# Side-chain swaps in a minibinder against a probable chorismate pyruvate-lyase

Target, a probable chorismate pyruvate-lyase from Gammaproteobacteria: MSFTSEPRWHRHKRGPASPANGPLRSWLLDRGSLTERLIKLSHGDFGVQVIRQQMSLPRPSERKALAMRHHQLALIREVILLGGGRPWVYARSVIPQTSLNGRLRGLRKLDNRPLGALLFSDPHMRRGAIELTCQDTRQLPLPGPLQGIQATIPGRRSLFWLDNKPLLVCEMFLPEFTPYNTPL

Starting minibinder, 72 residues: MTRKERRDNEEVVRLARADLRRRGLRPPSRAEMRRRLRALKRRNGLKGNRGISRKTLVEVLARQQARRLRAQ

Predicted complex (target, then binder):
């Protein structure tokens, strides 16, 4: 039994155990706007449900990925991305307190608006390498309303930079995500 | 709403209606398509046209109309 509070993240790999060898390959490896793809897939019925948003300490791998100091706080935003009212994606965003200025200043008041629309609205936005994971939610439960999901689910994360300020975005693809059965 | 945003919205409306005509489908009026574009943005939590491509807005609006026509 793992006692870690986070899944293990790996650079994109083509080995047989990689989630990129499964039905969600094109979704996990797409470097474009997931928000835009979900709006298309849902036929314009996409939504954001906020689970929680608060200043807190990031997880160890998140702190390391963001080059944060051990005591440094981040705005941690956890949401459900809904398609046709169904939970498709769990998203966790980690924004160091030092990044909460400029274009990212308004994130405290984003409410149910999609973060991806903000990120991809800036032509100078940069995106780092995609890391992949599989999370067994029986061992590492999802938060809030997602606690009842018991499955091994794939996920991705990457760094983003706006105005040279970093943030980390993680997306876990939930069992009701329709491309599991009809990959695109 | 800014002058640029209004201009962009009219282009989306024009392109969506043109796409439907190319597919042999009856487009809604320009006024109705404008209402649907506003509703699409509101339903999806979008502010103006930032963060979503014109192509995606056109595609979704056209597909929604096609679905409505098939349901008749």
């Amino acid at each position: 039994m793992s006692f870690t509070s986070e899944p293990r993240w790996h650079r994109h790999k083509r080995g047989p155990a990689s989630p990129a060898n499964g039905p969600l390959r094109s979704w996990l490896l797409d470097r474009g706007s997931l928000t835009e793809r979900l709006i298309k897939l849902s036929h314009g019925d996409f939504g954001v449900q906020v689970i929680r948003q608060q200043m807190s300490l990031p997880r160890p791998s998140e702190r390391k990925a963001l080059a944060m100091r051990h005591h440094q706080l981040a705005l941690i935003r956890e949401v459900i991305l809904l398609g046709g009212g169904r939970p498709w994606v769990y998203a966790r965003s980690v924004i160091p307190q030092t990044s909460l200025n400029g274009r990212l200043r308004g994130l405290r008041k984003l409410d149910n608006r999609p973060l991806g629309a903000l990120l991809f609205s800036d032509p100078h936005m940069r995106r780092g390498a995609i890391e992949l994971t599989c999370q067994d939610t029986r061992q590492l439960p999802l938060p809030g309303p997602l606690q009842g999901i018991q499955a091994t689910i794939p996920g991705r994360r990457s760094l983003f930079w706006l105005d040279n300020k970093p943030l980390l975005v993680c997306e876990m693809f939930l069992p009701e995500f329709t491309p599991y059965n009809t990959p695109l | 709403m800014t002058r640029k945003e209004r201009r962009d919205n009219e282009e989306v409306v024009r392109l969506a209606r043109a796409d439907l005509r190319r597919r042999g489908l009856r487009p809604p009026s320009r006024a109705e398509m404008r209402r649907r574009l506003r509703a699409l943005k509101r339903r999806n939590g979008l502010k103006g046209n930032r963060g979503i491509s014109r192509k995606t807005l056109v595609e979704v609006l056209a597909r929604q109309q096609a679905r409505r026509l098939r349901a008749q």

The site centered on target residues E36 to F46, a stretch of helix, loop and strand. From the binder's second helix, L40, R43 and N44 met target I39, G44, D45 and F46. The following binder loop lay against target E36, I39 and R113, and the third helix reached target E36, K40 and H43.

All structures and outcomes were computed rather than measured, with each effect judged by comparing predicted interfaces. Each round made swaps in the working design, the best binder up to that point.

## Round 1: L40I and N44R

Owing to L40I and N44R, the predicted complex weakened greatly. L40 had rested on target G44, while N44 had touched target I39 and hydrogen-bonded to the backbone of target G44 and F46. The variant could not be placed reliably. Arginine may have been too long to reproduce those bonds, but the swaps' effects could not be separated.

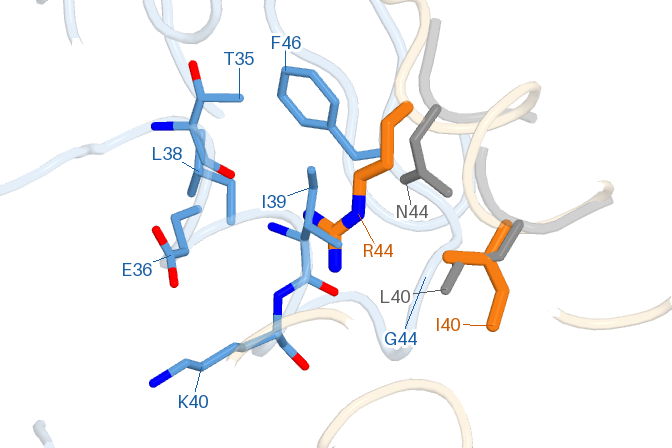
L40I and N44R overlaid on the earlier pose, with old side chains gray, new ones orange and target residues, including I39, G44 and F46, blue. Dashes in these pictures mark polar contacts in a single prediction; the discussion ignores those that don't recur across predictions.

## Round 2: L40P

Once L40P was made, the modelled interaction was severely undermined. Leucine's contact with target G44 gave way to an uncertain placement. Proline lacks a backbone amide hydrogen and may have distorted the second helix, besides removing leucine's bulk.

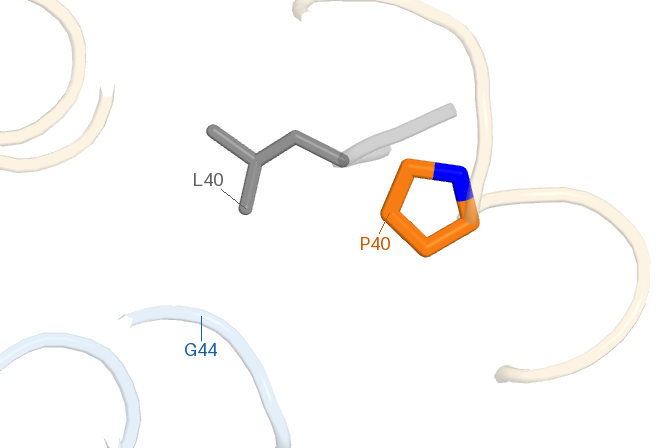
L40P overlaid on the earlier pose, beside target G44.

## Round 3: L40A

The sequence containing L40A was predicted to bind far more loosely, and no dependable pose emerged. Alanine suits helices, so the loss suggested that leucine's reach toward target G44 mattered in itself.

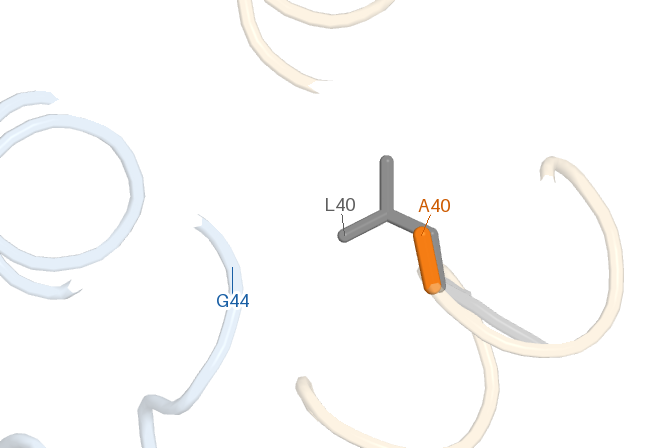
L40A overlaid on the earlier pose, beside target G44.

## Round 4: G45V

Introduced into the binder, G45V gave a badly compromised computed affinity. This loop glycine had only grazed target R113 and P114, and the variant's position was unresolved. Such light contacts explained little, but glycine may have allowed a backbone turn that branched valine resists.

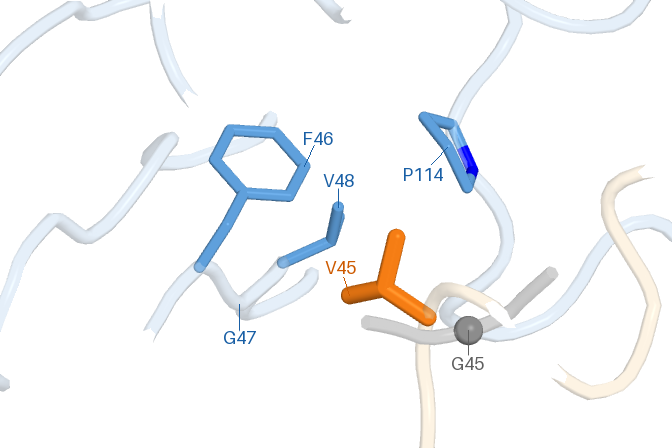
G45V with target F46, G47, V48 and P114.

## Round 5: R43M and L46Y

With the working design as the baseline, R43M and L46Y sharply lowered predicted affinity. R43 had formed a salt bridge with target D45, and L46 in the loop had leaned on target I39. No trustworthy pose remained. The lost charge, the bulkier ring or both could have been responsible.

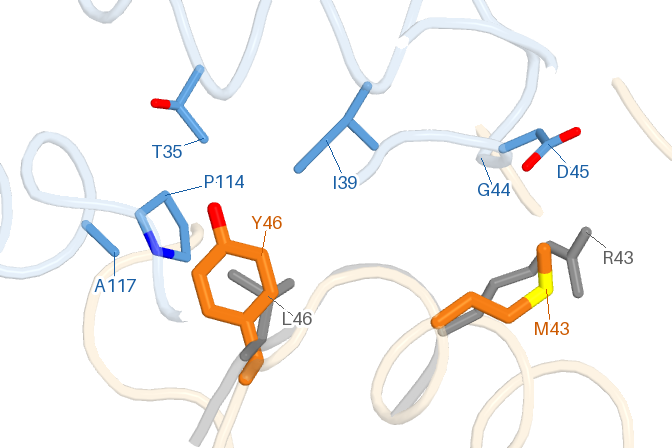
R43M and L46Y with target residues including I39, D45 and P114.

## Round 6: G51A

It seemed that G51A, placed in the working design, was highly unfavorable to modelled binding. G51 in the loop had skimmed target A117, F120 and S121, whereas the variant had no well-defined placement. Even a methyl group may have crowded this close approach or altered the loop's shape.

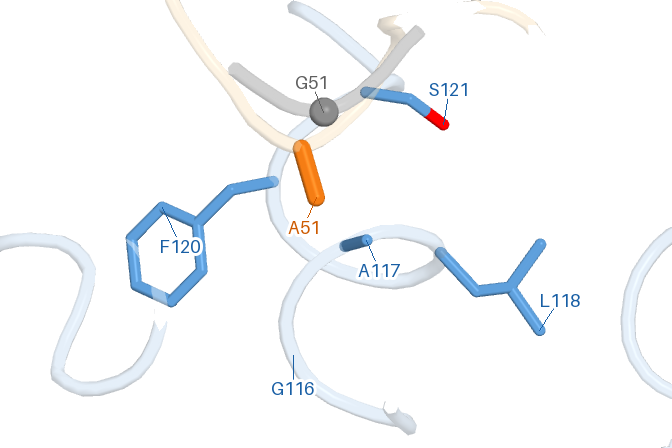
G51A overlaid on the earlier pose, near target A117, F120 and S121.

## Round 7: I52M

Owing to I52M, the predicted complex weakened. Both side chains lay against target E36 and I39 from the loop, so the contacts did not explain the drop. Perhaps the more rigid isoleucine fitted better than flexible methionine. The starting sequence remained the working design.

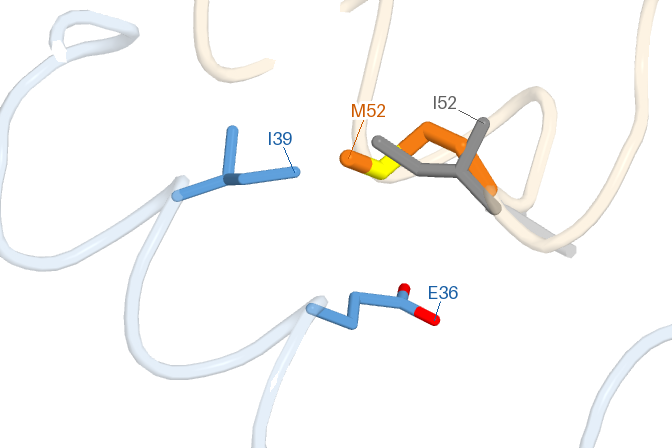
I52M with target E36 and I39.

## Round 8: N49F

Once N49F was made, the modelled interaction was strengthened, and the swap was carried forward. Neither asparagine nor phenylalanine touched the target consistently from this loop position, leaving the gain unexplained by contacts. The ring may have changed which shapes the loop preferred.

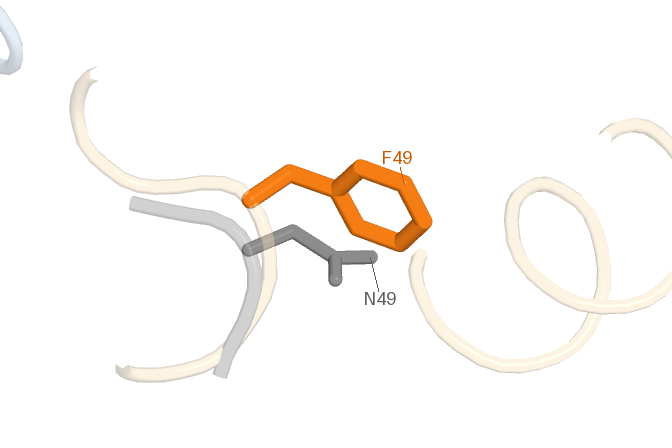
N49F, with no target residue close enough to draw.

## Round 9: T56S

The sequence containing T56S was predicted to bind more loosely and was set aside. In the third helix, T56 had hydrogen-bonded to target E36 and nestled against target E36 and K40. Serine kept the bond and the packing with target E36 but lost target K40, suggesting that threonine's methyl group supplied useful contact.

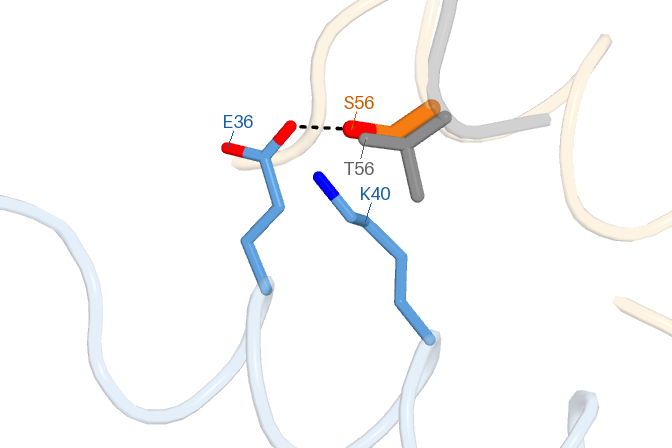
T56S with target E36 and K40.

## Round 10: K41L and K47Y

Introduced together, K41L and K47Y improved computed affinity, and both joined the working design. Position 41, in the second helix, made no lasting target contact before or after. K47 in the loop had started beside the like-charged target R113 but by now had no steady partner. Y47 brushed that arginine.

Elsewhere, binder F49 settled onto target L110, R113 and A117. Removing positive charge may have eased the loop toward target R113, letting the ring reach nonpolar surface, although neither swap could be credited alone.

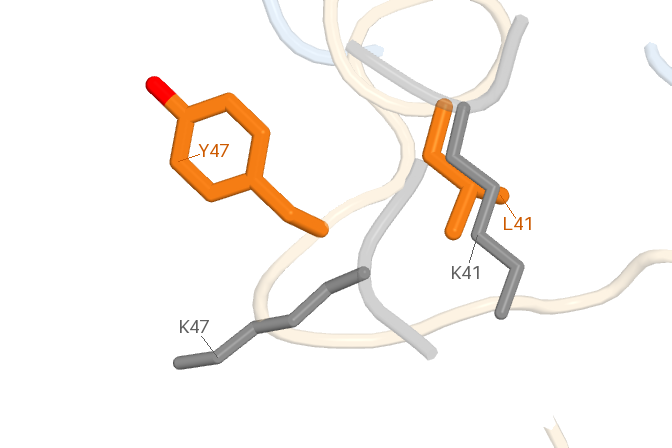
K41L and K47Y, with no target residue close enough to draw.

## Round 11: L40F and F49L

Relative to the working design, L40F and F49L greatly lowered predicted affinity. F49 had covered target L110, R113, A117 and L118, whereas L49 held no stable contact. F40 kept target G44 and added target I39, but binder N44 lost its packing on both and its bond to the target G44 backbone. New contacts from binder V60 to target G44 and binder R63 to target H43 evidently did not compensate. Either swap could have contributed.

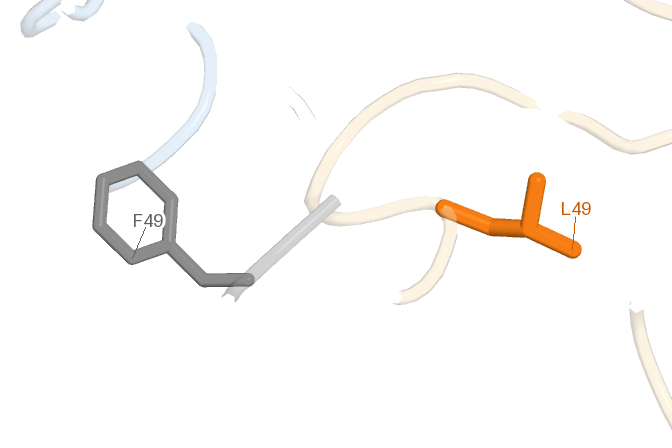
F49L, with the old binder overlaid on the new pose and no target residue close enough to draw.

## Round 12: L40Y

L40Y appeared strongly unfavorable to modelled binding. Tyrosine kept leucine's contact with target G44 and added a hydrogen bond to its backbone. However, binder N44 lost its own bond there, along with its packing on target I39 and G44. Although the third helix gained contacts, the large ring probably displaced N44 from a more valuable position.

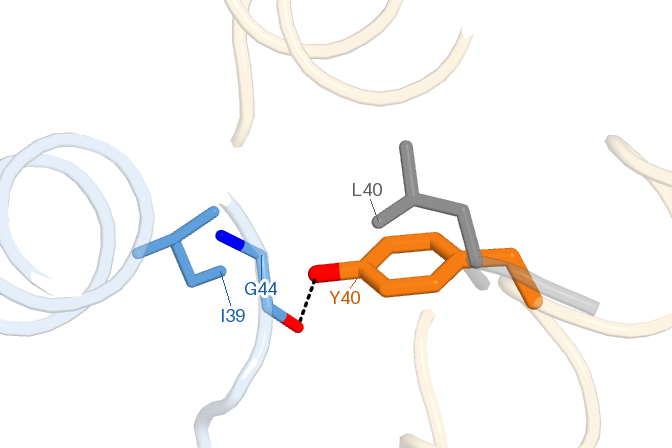
L40Y with target I39 and G44.

## Round 13: F49E

Owing to F49E, the predicted complex weakened. Glutamate gave up the ring's contacts with target L110, R113, A117 and L118 and merely grazed target S121, while binder I52 picked up target T35. No salt bridge to target R113 appeared, suggesting that this patch favored nonpolar bulk over a complementary charge.

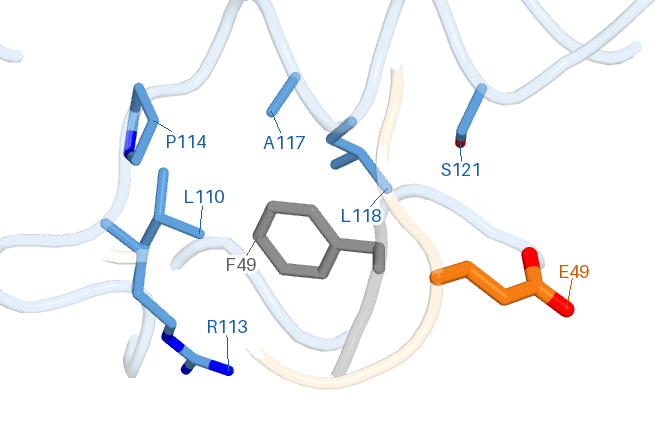
F49E with target residues including L110, R113, A117, L118 and S121.

## Round 14: L40F

Once L40F was made alone, the modelled interaction was severely undermined. F40 still met target G44, and binder V60 and R63 gained contacts as in round 11. But binder N44 lost target I39 and its bond to target G44, and binder R43 lost its salt bridge to target D45. L40F thus sufficed for a large loss without F49L, plausibly because a ring here shifted the second helix.

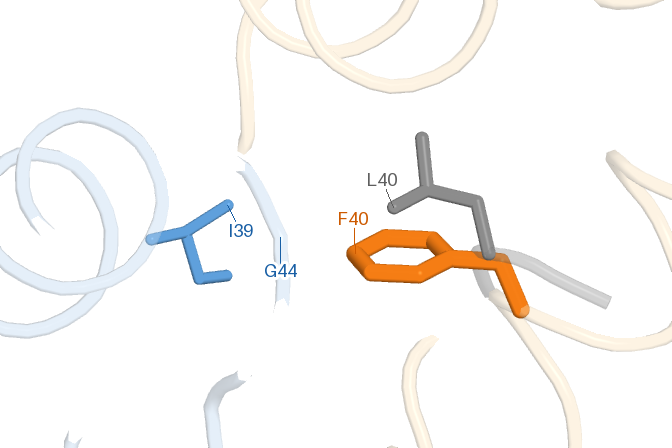
L40F with target I39 and G44.

## Round 15: R63N

The sequence containing R63N was predicted to bind more tightly and became the working design. R63 in the third helix had only brushed target H43, and asparagine made no persistent contact, so the contacts offered no clear explanation. Trimming a long, charged side chain from an arginine-rich helix may have helped.

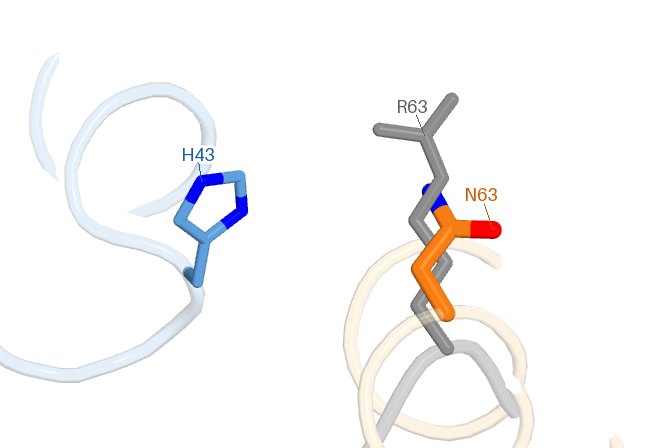
R63N with target H43.

## Round 16: R43Y and T56V

Introduced into the binder, R43Y and T56V left computed affinity heavily compromised, and neither was kept. Y43 touched and hydrogen-bonded to target D45 but could not form arginine's salt bridge. V56, lacking a hydroxyl, still touched target E36 but lost the hydrogen bond to it and the contact with target K40. Binder N44 also lost its packing on target G44, and binder Y47 lost a backbone hydrogen bond to target R113. Both swaps altered polar pairings with acidic residues, so neither could be singled out.

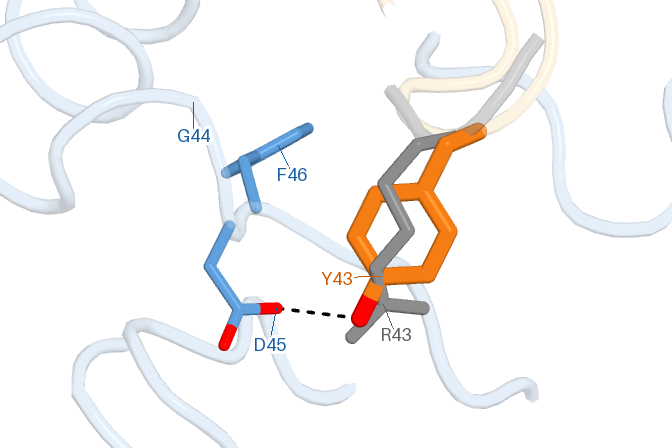
R43Y with target G44, D45 and F46.

## The resulting design

The best design overall carried K41L, K47Y, N49F and R63N. It was predicted to bind far better than the start, with a confidently modelled interface.

Final sequence: MTRKERRDNEEVVRLARADLRRRGLRPPSRAEMRRRLRALLRRNGLYGFRGISRKTLVEVLANQQARRLRAQ

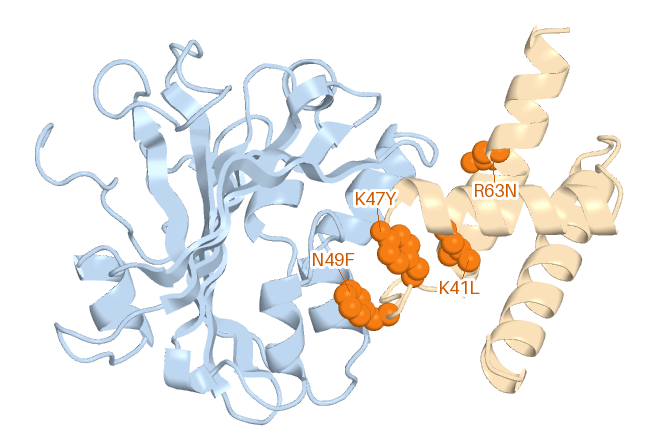
The whole final complex, with the target pale blue, the binder pale orange and side chains that differ from the start as orange spheres.

## What this target wants from a binder

The predictions favored a close fit around target G44: leucine at binder position 40, asparagine at 44 bonding to the target backbone, and arginine at 43 pairing with target D45. The last two were changed only in paired swaps, so their case rested partly on contacts. Against target E36, I39 and K40, the models preferred isoleucine at 52 and threonine at 56, with its hydroxyl and methyl groups. Binder L46 and S53 also contacted this helix, while binder Q64 and R67 met target H43.

Phenylalanine at binder position 49 suited the largely nonpolar patch at target L110, R113, A117 and L118, which it reached once L41 and Y47 were present. Asparagine was preferred to arginine at the peripheral position 63.

The predictions argued against alanine, proline or aromatic rings at binder position 40, added bulk at glycines 45 and 51, and glutamate at 49. Extra contacts did not pay off when they came at the expense of binder N44's hold on the target backbone.